Mutating a nanobody against a Streptomyces RNase A-like domain

The starting design was a 124-residue nanobody (VHH) modelled against an RNase A-like domain-containing protein from Streptomyces, whose sequence here may be just one domain. All structures and changes in binding were computational predictions, and none was checked by measurement. Both chains are numbered sequentially, without an antibody numbering scheme.

Target sequence: MDKHVGKTDAQLAQRLRDQADDNNNWPERRKPMTGGSSSFKDMPDAQRLTEHNLRSEQSEIDTWLATNPPEGKTQAFTSPAPHDEVSGRYVSKQPTPDPGSPGSTIPGTGYKDHGLDAKAVDVKNVKTILKCDSRLDPPYIIYTSMPAP

Starting nanobody: QVQLVESGGGLVQPGGSLRLSCAASGFTISLYNMGWFRQDPGKEREFVAALGWFGGNTAYADSVKGRFTISRDNAKNTLYLQMNNPKPEDTAVYYCARGNFFPFSLPVEGYNYWGQGTQVTVSS

This is the structural model for those sequences.
């Protein structure tokens, strides 16, 4: 799904509302809300940044596969984007701490405080989730990928 | 505009070989999961092979494992199916397909762009 590609800041905030509404409307299926919602700028960035992330994590992926994970097991692998570049935009659930002003947060951030008006910030990491799938050789799929704080 | 154009089909003898090509335009083939499917008249399309966009992960239908190989050439933006030791039951129209970015999918429903197909006939 393109949940993490080409989304506007408003769409990122809307995703957090949709998740909250889903939990409220279907309390028997309630799931923990994610810490935020993020998007790569476009598909070429998603590919390039995901490829770099996975190549950077290749040793960790090999170690994980060597444990013979059970079918369907997921594992996350996170690393910085190349050359300290911005990987994408991110709307956090909680207000974002301001690194230049300890004890304060970046004004306008946090879905819980600002709802659909919550400000997005630039982030510089990439997180990719692999899922063990024995139908493939090697036996995993790239389940999803996203920019991360 | 996304386009997939298959070529290389034709008549092949059992035990021979044939290589199908799928020229992609309007997108970069290495960014997408790609697949080959085949169809007999009056039947549903059946999965043959798939190739993931990263790491070279492949999957094959049991009926073709060890005989067919999926691959791509990123410089030519082209997907291939190498068909070794074909059998009469491999006779079908073969289709190239582009899947979603995530997740990797094997069923037909995971593919949203299709070529027009190329006929492969394995003589009996």
């Amino acid at each position: 799904m393109d949940k993490h590609v080409g989304k506007t800041d408003a769409q990122l905030a809307q995703r957090l509302r949709d998740q909250a509404d889903d939990n409220n409307n279907w309390p028997e299926r309630r799931k923990p809300m994610t810490g935020g919602s993020s998007s790569f700028k476009d598909m070429p960035d998603a590919q390039r940044l995901t490829e770099h992330n996975l190549r950077s994590e290749q040793s960790e992926i090999d170690t994980w596969l060597a444990t013979n994970p059970p079918e369907g097991k997921t594992q996350a692998f996170t690393s910085p984007a190349p050359h300290d570049e911005v990987s994408g935009r991110y709307v956090s659930k909680q207000p974002t701490p301001d690194p230049g002003s300890p004890g304060s947060t970046i004004p306008g951030t946090g879905y819980k405080d600002h709802g659909l008006d919550a400000k997005a910030v630039d982030v510089k990491n990439v997180k990719t989730i692999l899922k063990c799938d024995s139908r493939l050789d090697p036996p995993y799929i790239i389940y999803t990928s996203m920019p991360a704080p | 505009q996304v386009q997939l154009v298959e070529s290389g089909g034709g008549l092949v003898q059992p035990g021979g070989s044939l290589r199908l090509s799928c020229a992609a335009s309007g997108f970069t083939i290495s960014l997408y999961n790609m697949g080959w499917f085949r169809q007999d008249p009056g039947k549903e399309r059946e999965f043959v092979a798939a190739l993931g966009w990263f790491g070279g992960n492949t999957a094959y239908a049991d009926s073709v494992k060890g005989r067919f190989t999926i691959s791509r050439d990123n410089a030519k933006n082209t997907l291939y199916l190498q068909m070794n030791n074909p059998k009469p039951e491999d006779t079908a129209v073969y289709y190239c397909a582009r899947g979603n970015f995530f997740p990797f999918s094997l069923p037909v429903e995971g593919y949203n762009y299709w070529g027009q197909g190329t006929q492969v006939t394995v003589s009996s």

The nanobody lay across a helical face of the target and the neighbouring strand and loop. On the helical side, Leu31 of CDR1 met target Gln47, and Phe101 of CDR3 covered target Met43, Ala46 and Gln47. Trp53 and Phe54 of CDR2 bridged the helix and target Ile142 in the strand. Binder residues 102 to 104 followed that strand, while Asn57, Thr58, Ala59 and Leu106 met the target between Arg135 and Tyr140.

Mutant 1. Phe54Leu, in CDR2, weakened the modelled interaction. The phenyl ring had rested against target Glu51, Leu54, Arg55 and Ile142, whereas leucine reached only Glu51 and Ile142. A hydrophobic side chain alone seemed insufficient, probably because spanning this patch takes a broad ring.

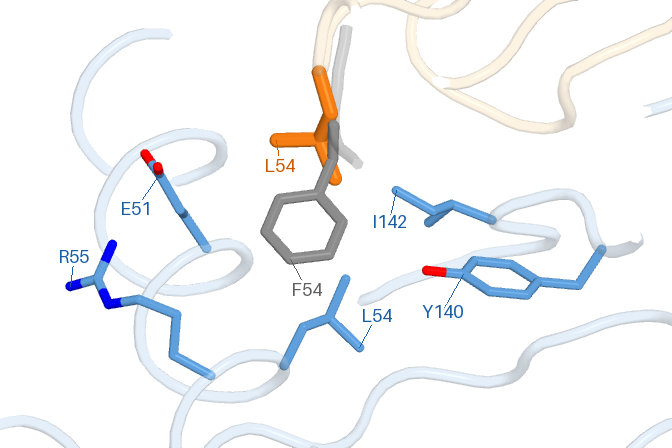
Phe54Leu beside target Glu51, Leu54, Arg55 and Ile142, with the old side chain in gray, the new one in orange and target residues in blue. Only one of the repeated predictions is pictured each time, with dashes for its possible hydrogen bonds; a bond that most other predictions lack is treated as absent in the text.

Mutant 2. Thr58Pro + Ala59Phe, both in CDR2, ranked far worse. Thr58 had shared a backbone hydrogen bond with target Asp137, and Ala59 had touched target Leu136; the mutant could not be placed reliably. Proline lacks an amide hydrogen and phenylalanine needs much more room than alanine, so either might have disturbed the fit against this loop.

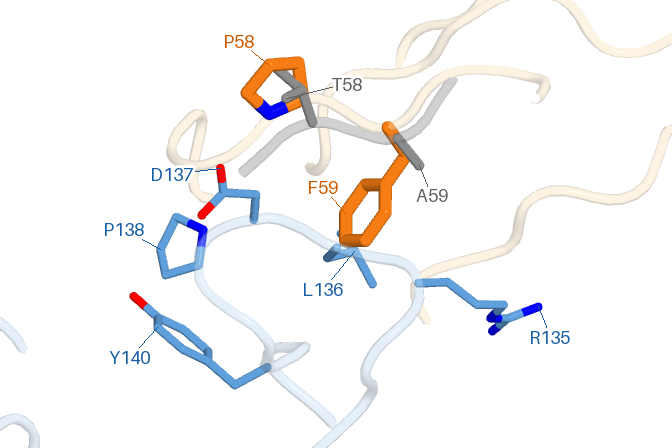
Thr58Pro + Ala59Phe laid onto the earlier design's pose, near target Leu136, Asp137 and Pro138.

Mutant 3. Thr58Arg underperformed in silico. The backbone hydrogen bond to target Asp137 disappeared, and arginine only grazed Leu136 and Asp137, forming no salt bridge despite the opposite charge nearby. Binder Phe54 also lost target Arg55. New contacts from binder Tyr32 to target Met43 and from binder Phe101 to target Val5 evidently did not compensate.

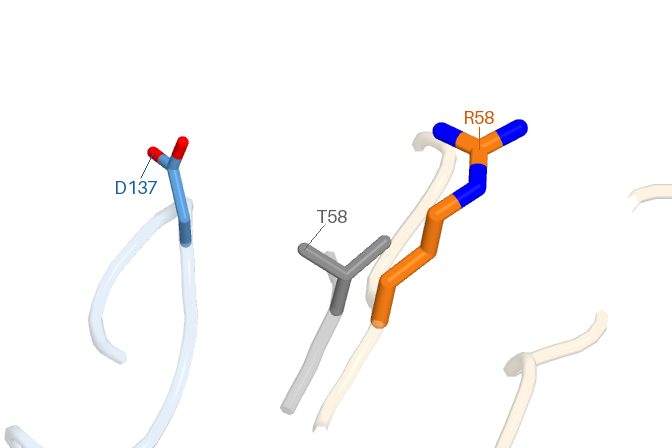
Thr58Arg next to target Asp137.

Mutant 4. With Phe101Glu, in CDR3, the modelled interaction became much weaker. Phenylalanine had covered target Met43, Ala46 and Gln47, and with glutamate no dependable binding pose emerged. Pressing a carboxylate against this largely nonpolar patch would probably cost hydration while giving up the ring's packing.

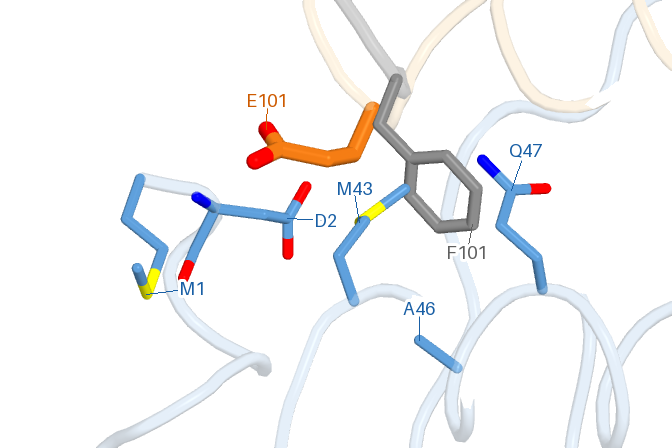
Phe101Glu with target Met43, Ala46 and Gln47.

Mutant 5. Asn57Ala, in CDR2, ranked worse. Asparagine had lain against target Pro138 and Tyr140 and hydrogen-bonded to the backbone of both. Alanine merely brushed target Asp137, suggesting that this position needs enough length, and a polar group, to reach the exposed main chain.

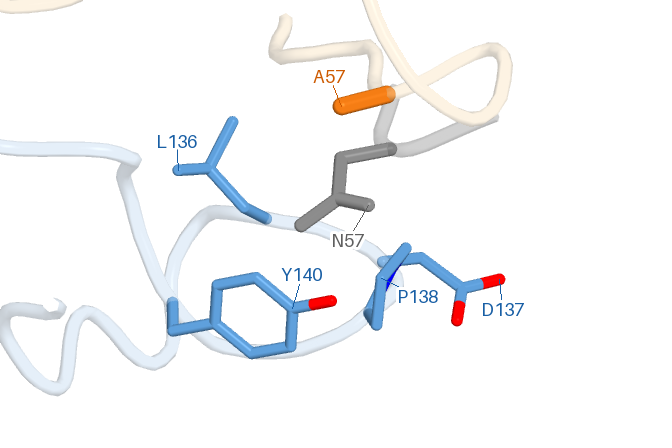
Asn57Ala beside target Asp137, Pro138 and Tyr140.

Mutant 6. Phe54Tyr + Phe101Gln underperformed by a wide margin in silico. The two rings had covered separate parts of the target's helical face, around Leu54 and Met43 respectively, and the mutant's placement was too uncertain to assign contacts. A polar residue at 101 echoed mutant 4, but the added hydroxyl at 54 could also have contributed.

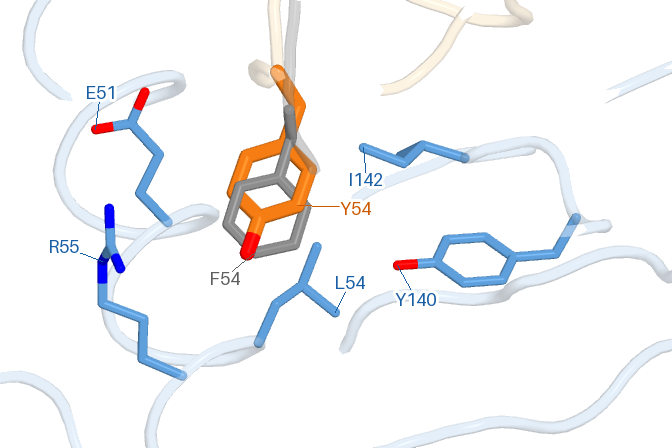
Phe54Tyr near target Glu51, Leu54, Arg55 and Ile142.

Mutant 7. Leu31Ile + Asn57Ser gave a weaker modelled interaction. In CDR1, isoleucine kept leucine's contact with target Gln47. Serine lost asparagine's hydrogen bonds and only skimmed target Leu136 to Pro138, while binder Tyr32 gained target Met43 and binder Phe54 lost target Arg55. The resemblance to mutant 5 pointed to the shortened residue 57, although the two mutations were not separated.

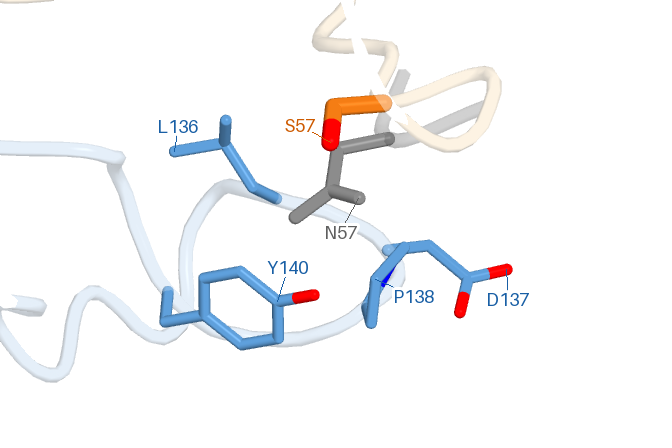
Asn57Ser beside target Leu136, Asp137, Pro138 and Tyr140.

Mutant 8. Leu31Lys strengthened the modelled interaction and became the best design so far. Where leucine had simply leaned on target Gln47, Lys31 made a backbone hydrogen bond to it and a salt bridge with target Glu51. A long, positive side chain apparently suited this polar stretch of helix. Binder Trp53 also gained target Leu54, although binder Phe54 lost Glu51 and Asn57 lost its hydrogen bond to target Pro138.

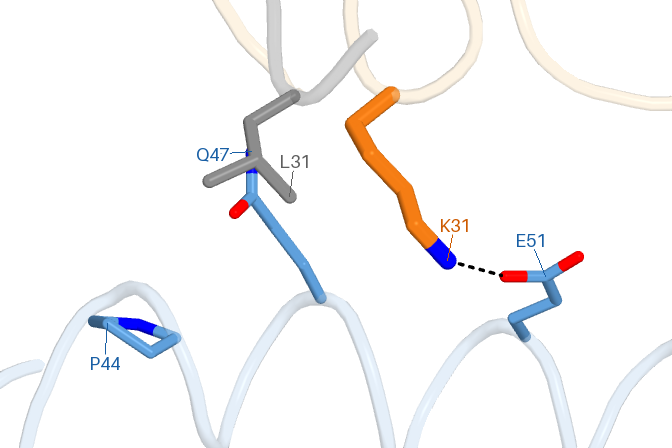
Leu31Lys with target Gln47 and Glu51.

Mutant 9. Gly55Gln + Asn57Phe, made in CDR2 of the Lys31 design, ranked far worse. Glycine had hardly touched the target, and glutamine added a hydrogen bond to target Gln58. Phe57 lay against target Leu136, Pro138 and Tyr140 but could not keep asparagine's bond to the Tyr140 backbone. The Lys31 salt bridge also broke, and binder Trp53 traded target Leu54 for Gln47. The added bulk may have shifted the loop at the expense of more useful contacts.

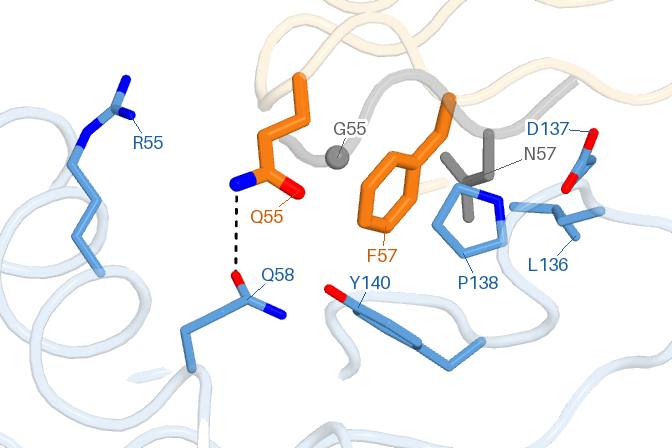
Gly55Gln + Asn57Phe near target Gln58, Leu136, Pro138 and Tyr140.

Mutant 10. Thr58Ala underperformed the Lys31 design in silico. Alanine kept the backbone hydrogen bond with target Asp137, and binder Asn57 even regained its bond to target Pro138, so the contacts did not explain the result. Threonine's branched side chain may help hold the local backbone in an extended shape.

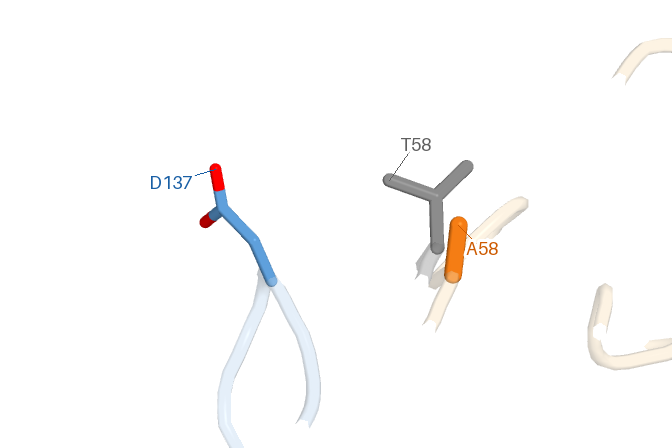
Thr58Ala next to target Asp137.

Mutant 11. Phe102Leu + Phe104Leu, both in CDR3, ranked better and was carried forward with Lys31 as the best design so far. Leu102 kept target Ile142 and Thr144 but gave up Ser145. Leu104 kept target Leu136, losing the contact with Ile141 and a backbone hydrogen bond that Phe104 had made with Ile142 in the Lys31 design. These losses offered no explanation for the gain. Smaller hydrophobic side chains may have settled more easily along the strand, but neither mutation was tested alone.

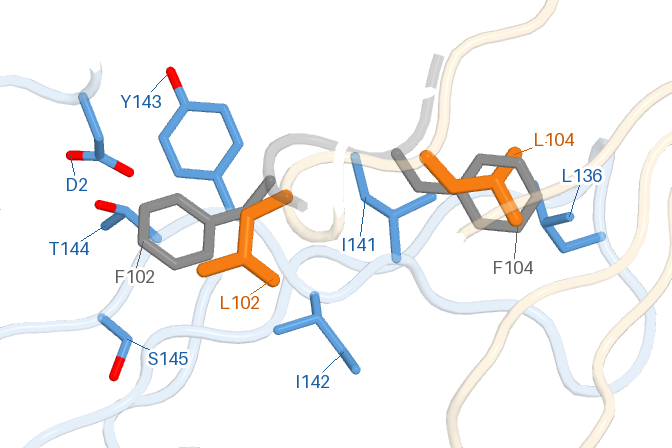
Phe102Leu + Phe104Leu along target Leu136 and Ile141 to Ser145.

Mutant 12. Adding Leu102Val to that design made the modelled interaction weaker. Valine still touched target Ile142 but no longer reached Thr144. Further shrinking therefore did not help, and leucine's extra length seemed necessary to span both strand residues.

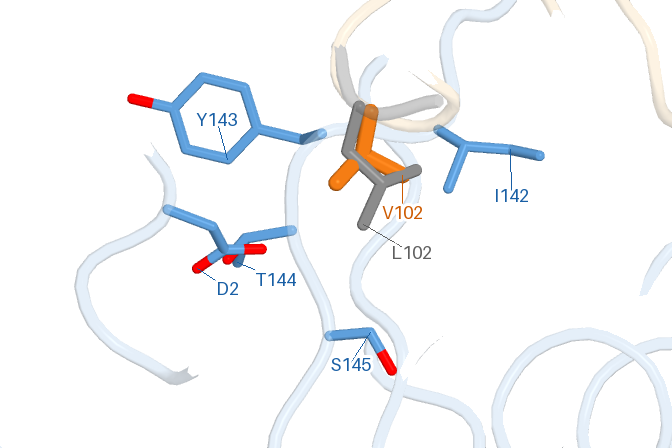
Leu102Val beside target Ile142 and Thr144.

Mutant 13. Trp53Pro + Leu104Tyr ranked far below the best design so far. The CDR2 tryptophan had covered target Glu51, Leu54 and Ile142, while proline made only glancing contact with Ile142. Tyr104 kept target Leu136 and added Ile141, and binder Phe54 traded target Arg55 for Glu51. Losing the large indole was the likelier cause, though the pair left this unproven.

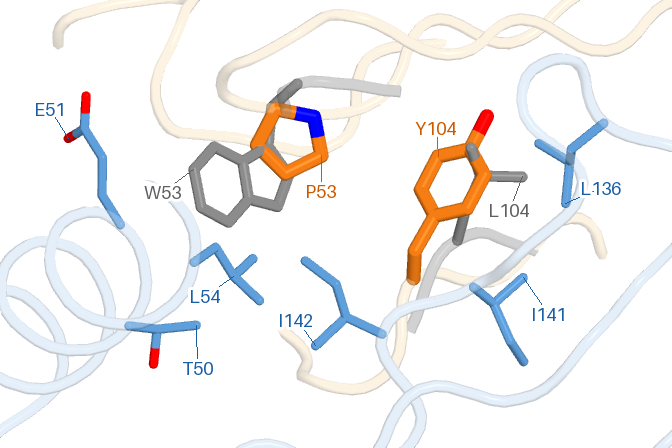
Trp53Pro + Leu104Tyr with target Glu51, Leu54, Leu136, Ile141 and Ile142.

Mutant 14. Phe54Pro + Phe101Leu underperformed in silico. Pro54 kept target Leu54 and Ile142 and picked up Glu51, but lost the ring's contacts with Arg55 and Gln58. Leu101 held only target Met43, giving up Ala46, Gln47 and Thr50. Among other rearrangements, binder Trp53 gained a hydrogen bond to target Glu51, which apparently could not offset the reduced coverage of the helical face.

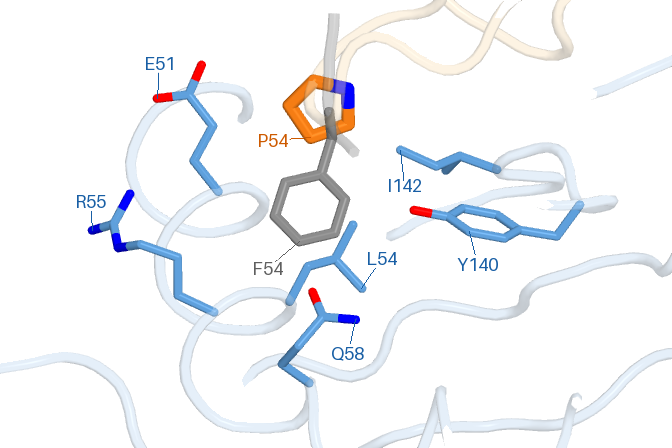
Phe54Pro near target Glu51, Leu54, Arg55, Gln58 and Ile142.

Mutant 15. Lys31Ser + Phe54Val greatly weakened the modelled interaction. Serine lost the salt bridge to target Glu51 and the hydrogen bond to Gln47, staying only loosely near Met43 and Gln47. Valine touched target Glu51 and Ile142 but not Leu54, Arg55 or Gln58. Binder Trp53 also slipped off target Glu51 and Leu54 toward Gln47, so shortening both side chains probably loosened the whole hold on the helix.

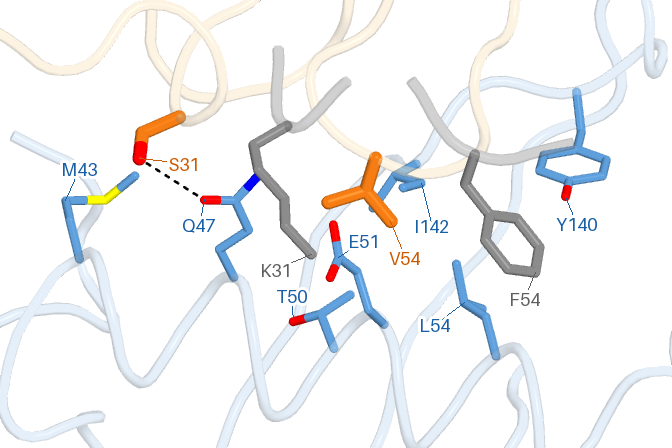
Lys31Ser + Phe54Val with target Met43, Gln47, Glu51, Leu54 and Ile142.

Mutant 16. Phe54Leu + Pro103Val ranked much worse. The new leucine touched target Glu51 and Leu54 but missed Arg55, Gln58 and Ile142. In CDR3, proline had rested on target Tyr143, whereas valine met target Met1 instead. Binder Trp53 and Phe101 lost target Leu54 and Thr50, respectively. Phe54Leu alone had been unfavorable in the starting design, and losing proline's rigidity may have added to the cost.

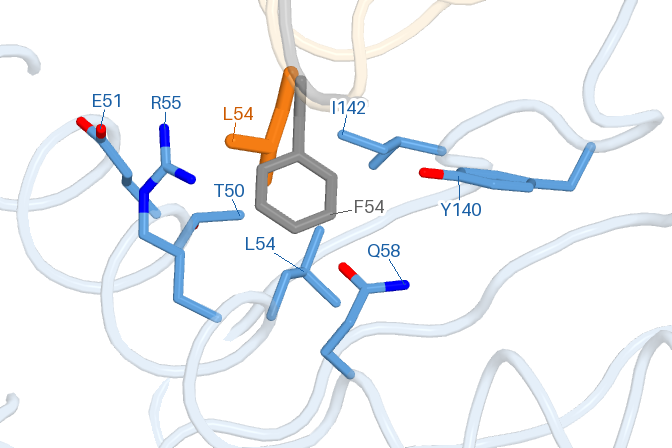
Phe54Leu beside target Glu51, Leu54, Arg55, Gln58 and Ile142.

Mutant 17. For Phe54Thr + Leu102Lys, the modelled interaction was far weaker. The nanobody adopted a different pose, in which neither new residue kept a consistent contact with the target. Both original side chains had packed against target Ile142, so replacing them with a polar and a charged residue plausibly removed a shared hydrophobic anchor.

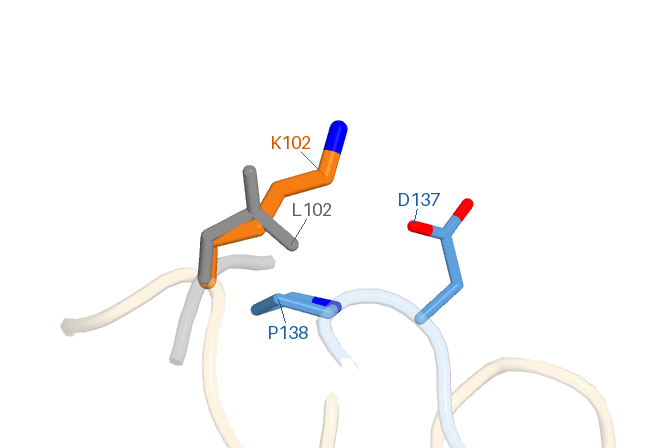
Leu102Lys near target Asp137 and Pro138, with the old binder laid onto the new pose.

Mutant 18. Asn57Arg ranked about level with the best design so far and was not carried forward. Arginine preserved the hydrogen bond to the target's Tyr140 backbone and the contact with Pro138, exchanging Leu136 for packing on Tyr140 and Ile142. Meanwhile, binder Phe54 lost target Ile142 and binder Pro103 lost target Tyr143. Unlike alanine, serine and phenylalanine, arginine maintained the main-chain bond, which may explain why it was tolerated.

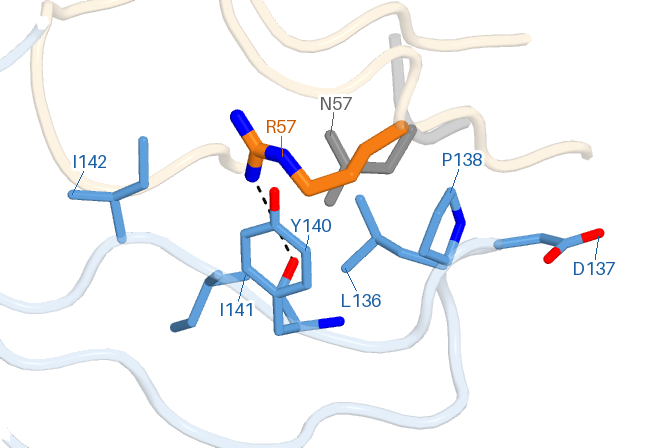
Asn57Arg with target Leu136, Pro138, Tyr140 and Ile142.

The best design overall was mutant 11, carrying Leu31Lys + Phe102Leu + Phe104Leu. It far outperformed the starting design in silico, and its interface was predicted with confidence, including a hydrogen bond from binder Tyr32 to target Gln47.

Final nanobody: QVQLVESGGGLVQPGGSLRLSCAASGFTISKYNMGWFRQDPGKEREFVAALGWFGGNTAYADSVKGRFTISRDNAKNTLYLQMNNPKPEDTAVYYCARGNFLPLSLPVEGYNYWGQGTQVTVSS

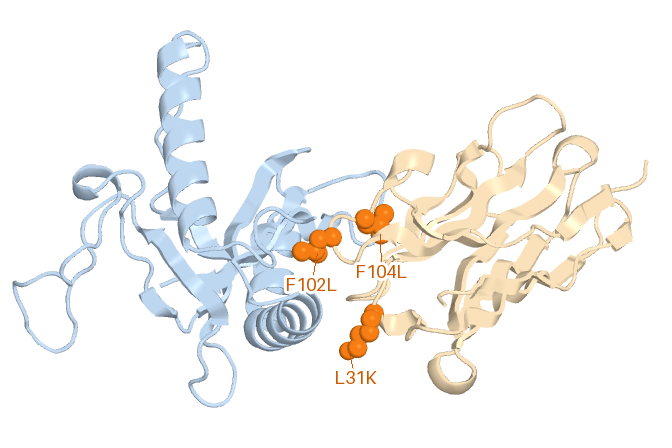
The whole final complex, with the target in pale blue, the binder in pale orange and the side chains that differ from the start as orange spheres.

Against the target's helical face, the predictions favor broad aromatic side chains and a well-placed positive charge. Binder Trp53 and Phe54 cover target Leu54, Ile142 and their neighbours, Phe101 covers target Met43 to Thr50, and Lys31 pairs with target Glu51. Along the strand and loop, they favor medium-sized hydrophobic residues: leucines at binder positions 102 and 104, supported only as a pair, with Pro103 against target Tyr143. Binder position 57 appears to need a hydrogen-bond donor that reaches the target's Tyr140 backbone, either asparagine or arginine, and threonine remains preferred at 58, opposite target Asp137.

The predictions argue against smaller or more polar replacements for the rings at binder positions 53, 54 and 101, although much of that evidence came from double mutants. They also disfavor shortening residue 57, trimming 102 to valine, and combining mutations that crowd or kink CDR2 beside the target's loop.